# Stepwise edits to a minibinder against a PfkB domain protein

The target is a carbohydrate kinase PfkB domain-containing protein.

Target sequence: MSQILHSDLPHFVAFGEALTDLIRIGPDRWRSGCGGSPWNVAVAMSSLGQLSAFGGAISRDPFGEEIWRSSQKAHLDMRFIQQLLRPPQLAVVREVDPTRYFFIGQDSADLHFHL

Starting binder sequence: EKVVFPADDLPLPIFFFLSVSGNDSIFVFKKQGGKYVLFPADDDDKDEKKPDPEFLKLAKKLVEFVLSFRN

Co-folded model of the target and the binder:
Amino acid sequence: MSQILHSDLPHFVAFGEALTDLIRIGPDRWRSGCGGSPWNVAVAMSSLGQLSAFGGAISRDPFGEEIWRSSQKAHLDMRFIQQLLRPPQLAVVREVDPTRYFFIGQDSADLHFHL
Amino acid sequence: EKVVFPADDLPLPIFFFLSVSGNDSIFVFKKQGGKYVLFPADDDDKDEKKPDPEFLKLAKKLVEFVLSFRN
């Protein structure tokens, strides 16, 4: 009969921004990838075997959808992600000089996480 | 000034990573005297920084948000 109920909460939660890195790999060629320090930390903790979650807001477009899909593939607890009708935050990076980049995404979804 | 929860509200330690405006912080709840108290996970004594009251308020709200999903 009786089973001891255990918390179904993650053991690690990273709150903050997730963004899309848009990397120039040629004159007219670009590659995208998921990024943002809190999101990367959550994914890393999951890969180390922790029950991990990312908490933040992402866009409802192909960029935000890729963050969602990548989070699922990383086995993150998805309950703390909000999908909003706001632009994505894009970090535009030239691969030759990855330390220099700029952002696109005025009033982006990541700024509107709602508690 | 500390963020404190009754011990009955947290069945086990939960670690929080908070990144706000480029400031990254890791927190853990530790049990003290029948309560769970929020601490920085990697406290640098030489930093001597006192927690920003607005940051603590945000941290408390985020923790309460996560706890609202408890069964």

All structures and changes in binding described here come from calculation, not experiment.

## 1. Serine 19 to glutamate

Ser19, in the binder's first strand, forms a backbone hydrogen bond with target Phe15 and rests against target Pro38. With glutamate here, predicted binding is essentially unchanged, and the starting design remains the current lead. Glu19 keeps these contacts, and the like charge of nearby target Glu17 carries no evident cost.

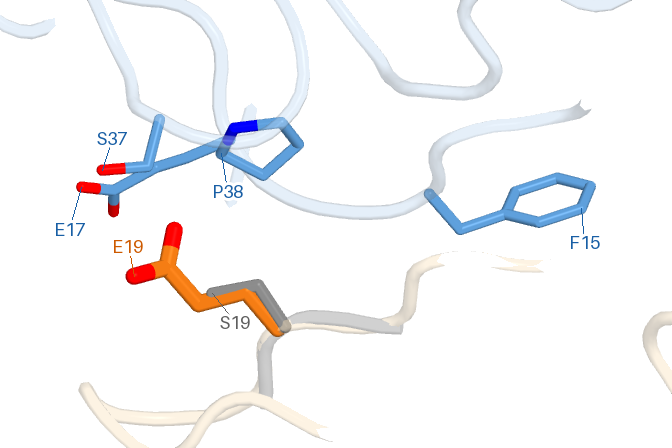
Serine 19 to glutamate, with the old side chain gray, the new one orange, and target Phe15, Glu17 and Pro38 blue. Only one of the repeated predictions is pictured each time, with dashes for its possible hydrogen bonds; the text follows the consensus of the predictions, so the two can differ.

## 2. Isoleucine 14 to leucine and phenylalanine 15 to alanine

In the same strand, Ile14 touches target Leu9, while binder Phe15 lies against target Phe12 and pairs its backbone with target His11 and Val13. The calculation is indifferent to the pair, and neither edit is kept. Leu14 moves to target His11, and binder Leu18 loses target Phe15. Ala15 retains its predecessor's contacts, suggesting that the ring is dispensable.

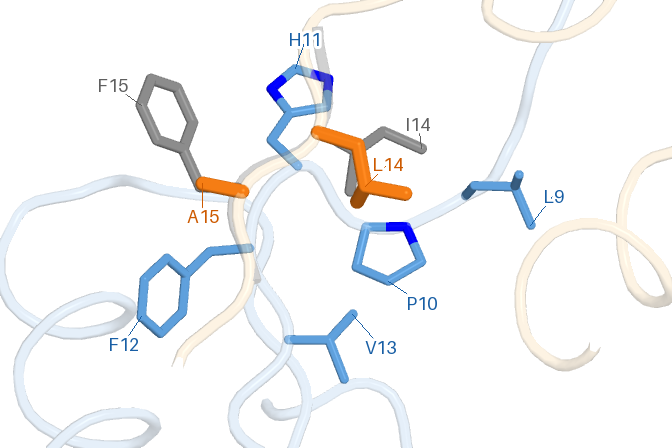
Isoleucine 14 to leucine and phenylalanine 15 to alanine, beside target Leu9, His11 and Phe12.

## 3. Arginine 70 to lysine

Arg70, at the end of the binder's helix, contacts target Leu9. Predicted affinity holds steady with lysine, so arginine stays. Lys70 also reaches Leu9, probably because either side chain offers a long aliphatic stem.

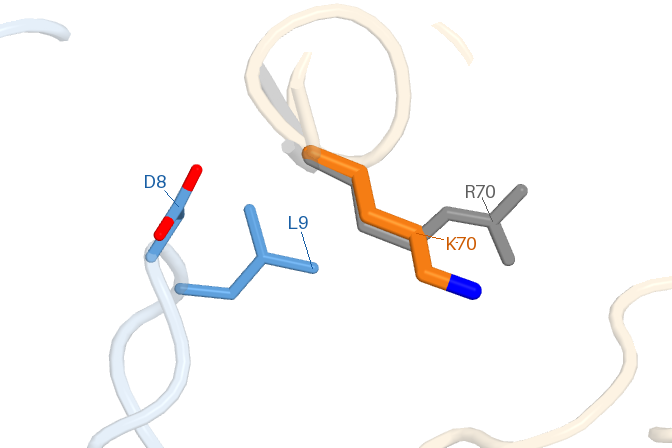
Arginine 70 to lysine, near target Asp8 and Leu9.

## 4. Phenylalanine 17 to lysine and lysine 61 to glutamate

The binder's strand residue Phe17 sits among target Phe12, Ala14, Pro38 and Val41, with backbone bonds to target Val13 and Phe15. Its helix residue Lys61 touches target Leu115. The pair is disfavored by the calculation and dropped. No reliable bound arrangement emerges. Placing a charge in a hydrophobic pocket is a plausible cause, but the edits' effects cannot be separated.

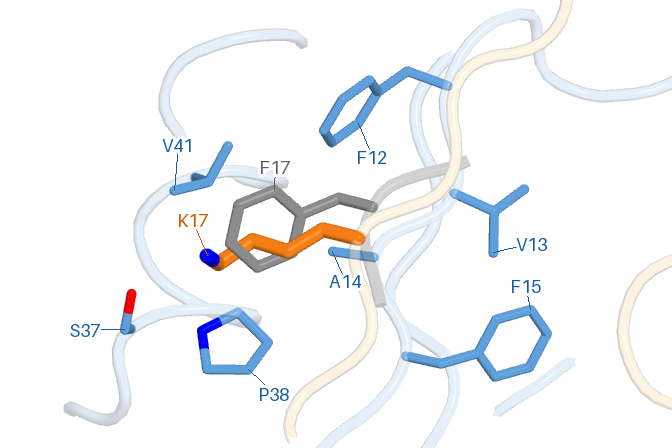
Phenylalanine 17 to lysine, with target Phe12, Ala14, Pro38 and Val41.

## 5. Leucine 67 to glutamine

Leu67, in the binder's helix, only grazes target Leu9. Glutamine is expected to reduce affinity and is rejected. The binder can no longer be placed with confidence. So slight a contact hardly explains this; the leucine may instead support the binder's own fold.

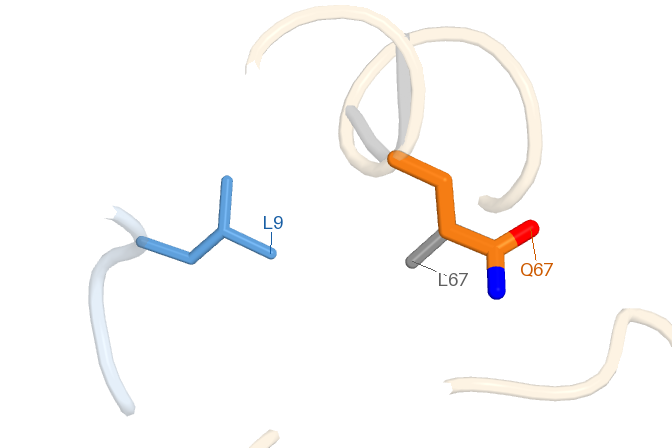
Leucine 67 to glutamine, near target Leu9.

## 6. Isoleucine 14 to phenylalanine

An aromatic ring replaces binder Ile14, which leans on target Leu9. Predicted binding stays about level, and isoleucine is retained. Phe14 meets target His11 and Val13, and binder Pro11 gains target Leu9 and His11, but binder Phe16 loses Val13. These gains and losses may cancel.

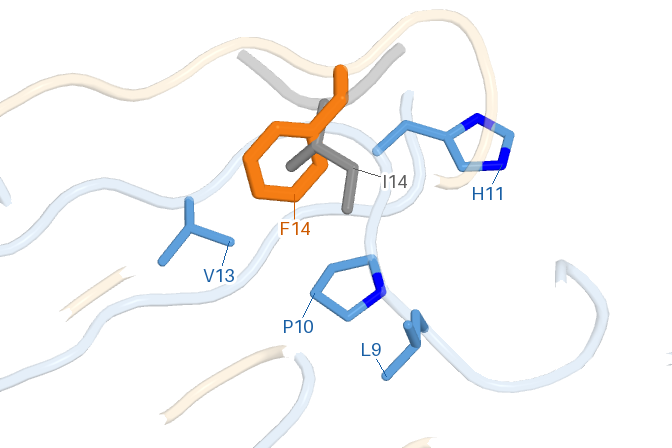
Isoleucine 14 to phenylalanine, with target Leu9, His11 and Val13.

## 7. Phenylalanine 16 to glutamine

Phe16, in the binder's first strand, covers target Val13 and Phe15. The edit is computed to be neutral and is not adopted. Gln16 only brushes the target, and the binder shifts: its Pro13 and Phe15 gain packing, its Pro11 and Ile14 lose some, and the backbone bond to target His11 disappears. The rearrangement may compensate for the missing ring.

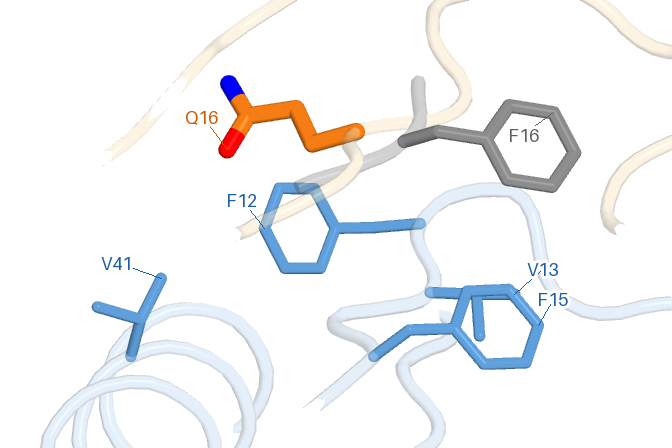
Phenylalanine 16 to glutamine, beside target Val13 and Phe15.

## 8. Leucine 12 to methionine

Leu12, in the binder loop preceding that strand, touches target His11. Predicted affinity increases with methionine, and this design becomes the current lead. Met12 has no persistent target contact in this model, so the contacts leave the gain unexplained.

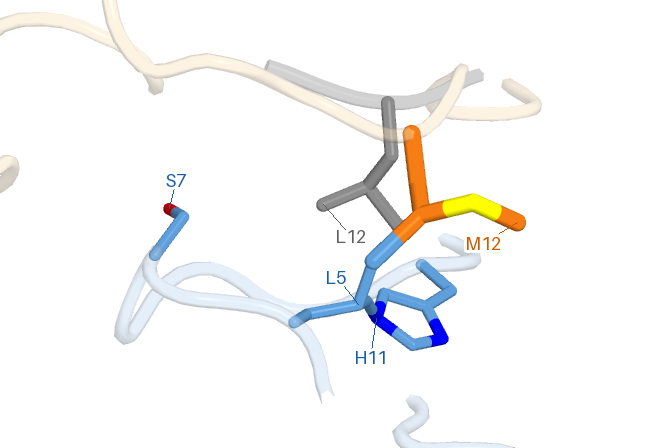
Leucine 12 to methionine, near target Leu5, Ser7 and His11.

## 9. Leucine 62 to tyrosine

Leu62, on the binder's helix, lies against target Phe15 and Leu115. Tyrosine is favored by the calculation and joins Met12 in the current lead. Tyr62 keeps these partners and adds target Phe113, although binder Phe16 loses target Val13. The larger ring probably fills this aromatic, hydrophobic patch more completely.

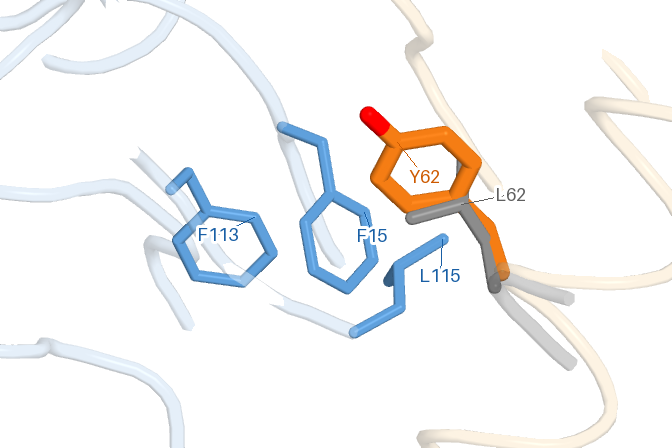
Leucine 62 to tyrosine, with target Phe15, Phe113 and Leu115.

## 10. Phenylalanine 15 to threonine

Binder Phe15 contacts target Phe12 and bonds through its backbone to target His11 and Val13. Threonine leaves predicted binding unchanged and is not kept. Thr15 preserves these interactions, as might be expected of a residue well suited to strands, while binder Val66 loses target Val13.

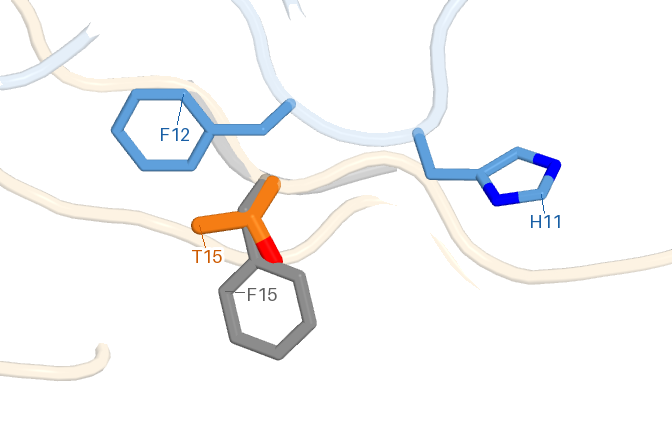
Phenylalanine 15 to threonine, beside target His11 and Phe12.

## 11. Phenylalanine 17 to valine

Binder Phe17 occupies the pocket formed by target Phe12, Ala14, Pro38 and Val41. Predicted affinity decreases with valine, so phenylalanine stays. Val17 keeps the backbone bonds and touches Phe12 and Ala14, but falls short of Pro38 and Val41. Reaching across to that target helix appears to matter.

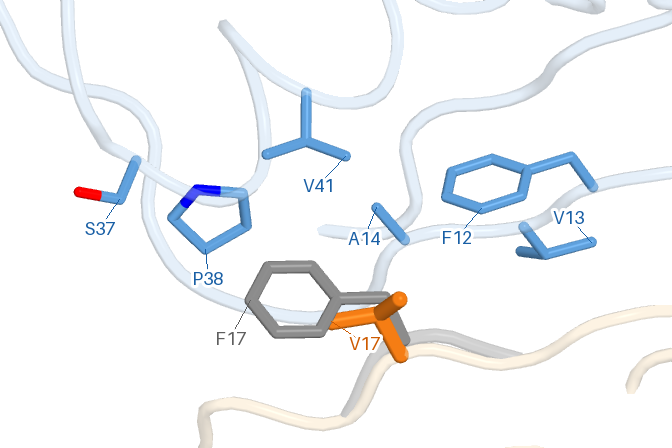
Phenylalanine 17 to valine, with target Phe12, Ala14, Pro38 and Val41.

## 12. Phenylalanine 15 to arginine

A charged side chain replaces binder Phe15, next to target His11 and Phe12. Predicted binding is probably reduced, and the current lead stands. Arg15 makes the same contacts, and binder Phe16 regains target Val13, so the contacts offer no explanation. As alanine and threonine are tolerated, the charge may be responsible.

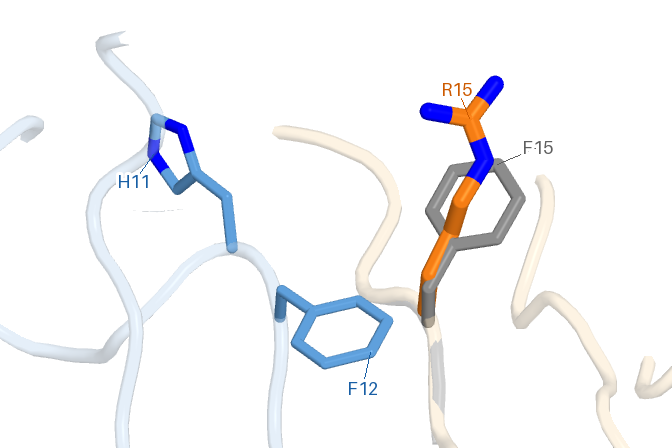
Phenylalanine 15 to arginine, beside target His11 and Phe12.

## 13. Serine 19 to tyrosine

Binder Ser19 pairs with the backbone of target Phe15, close against target Pro38. Tyrosine is computed to be strongly unfavorable and is discarded. Tyr19 retains these contacts, and binder Ile14 gains target His11, which does not account for the loss. A rigid ring may crowd a site that accommodates small serine or flexible glutamate.

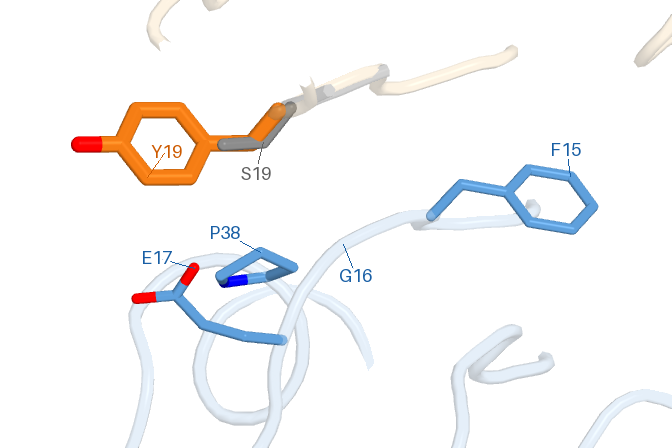
Serine 19 to tyrosine, with target Phe15, Gly16, Glu17 and Pro38.

## 14. Isoleucine 14 to tryptophan

In the current lead, Ile14 lightly touches target Leu9, Pro10, His11 and Val13. Tryptophan is expected to reduce affinity and is set aside. Trp14 skims only Pro10 and His11, and binder Ser19 loses target Pro38. Since leucine and phenylalanine are tolerated in earlier steps, the indole may be too bulky for the strand to settle.

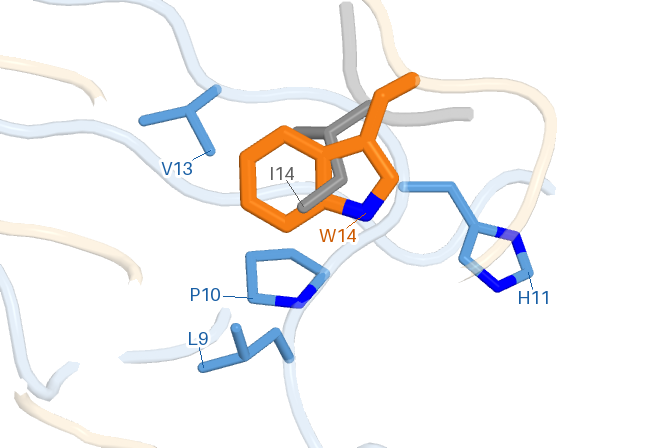
Isoleucine 14 to tryptophan, near target Leu9, Pro10, His11 and Val13.

## 15. Proline 11 to lysine and phenylalanine 39 to arginine

The binder's loop residue Pro11 contacts target His6 and Ser7, whereas Phe39, in its third strand, has no lasting target contact. Predicted binding is improved, and both edits enter the current lead. Neither new residue engages the target consistently, although binder Val66 gains target Leu9. The effect may be indirect and cannot be assigned to either edit.

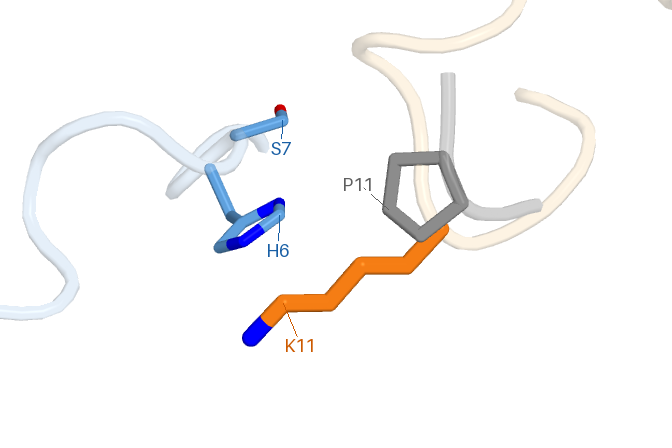
Proline 11 to lysine, near target His6 and Ser7.

## 16. Phenylalanine 15 to threonine

This edit is repeated in the updated lead, where binder Phe15 still adjoins target Phe12. The calculation shows no preference, and phenylalanine remains. Thr15 maintains that contact and the backbone bonds to target His11 and Val13, again suggesting a mainly backbone role.

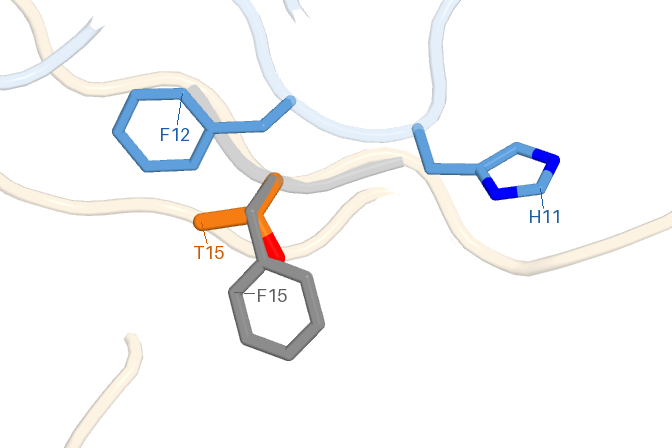
Phenylalanine 15 to threonine, with target His11 and Phe12.

## 17. Aspartate 45 to lysine

Asp45 lies in a binder loop without stable target contacts. Reversing its charge leaves predicted affinity about the same, and the edit is not retained. Lys45 also finds no partner, probably being too distant to matter.

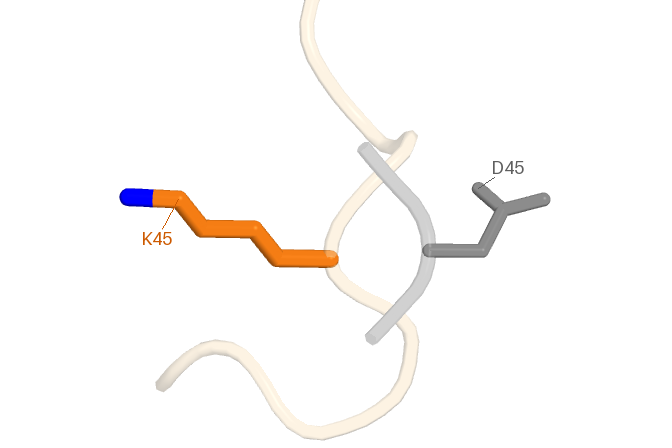
Aspartate 45 to lysine, with no target residue close enough to draw.

## 18. Phenylalanine 15 to threonine and lysine 57 to glutamate

Binder Phe15 runs alongside target His11, Phe12 and Val13, while Lys57, in the binder's helix, makes no sustained target contact. Together the edits are computed to be neutral, and the current lead stands. Thr15 preserves the strand pairing, and Glu57 stays off the target. Binder Phe69 loses its backbone hydrogen bond to target Arg79, apparently at little cost.

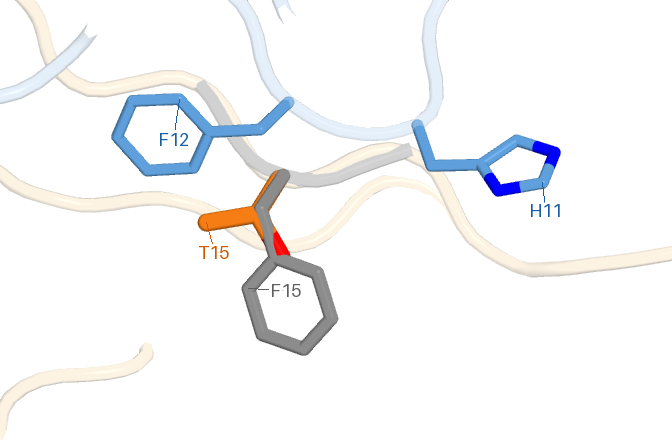
Phenylalanine 15 to threonine, next to target His11 and Phe12.

## The final design and what the target favors

The best design carries proline 11 to lysine, leucine 12 to methionine, phenylalanine 39 to arginine and leucine 62 to tyrosine. Its predicted binding is greatly improved over the start, and its interface is modelled with confidence, with Met12 now resting on target His11.

Final binder sequence: EKVVFPADDLKMPIFFFLSVSGNDSIFVFKKQGGKYVLRPADDDDKDEKKPDPEFLKLAKKYVEFVLSFRN

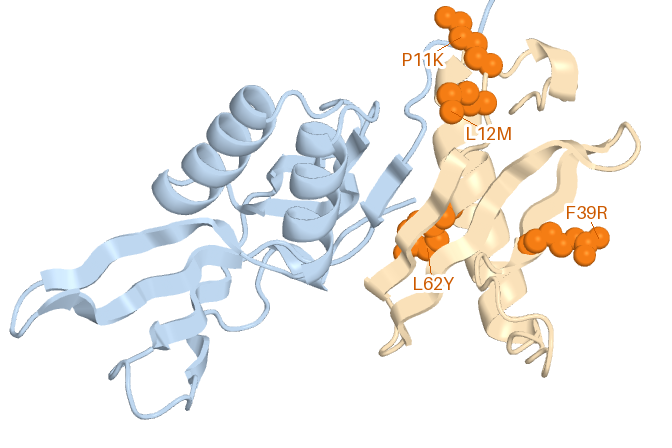
The final complex, with the target pale blue, the binder pale orange and side chains that differ from the start as orange spheres.

The predictions favor a binder strand that pairs, through the backbone of positions 15, 17 and 19, with target His11, Val13 and Phe15. Binder position 17 calls for a large hydrophobic side chain, such as phenylalanine, that reaches target Pro38 and Val41. Position 15 accepts small uncharged residues, and position 16 tolerates glutamine. Alongside the strand, the binder's helix lays Tyr62, Phe65, Val66 and Phe69 over the hydrophobic surface of target Phe15, Phe80, Phe113 and Leu115. Of these helix positions only 62 is varied, and there tyrosine is preferred to leucine.

In the binder, the calculations argue against valine at 17, tryptophan at 14, glutamine at 67, probably arginine at 15, and above all tyrosine at 19. They also disfavor lysine at 17 combined with glutamate at 61.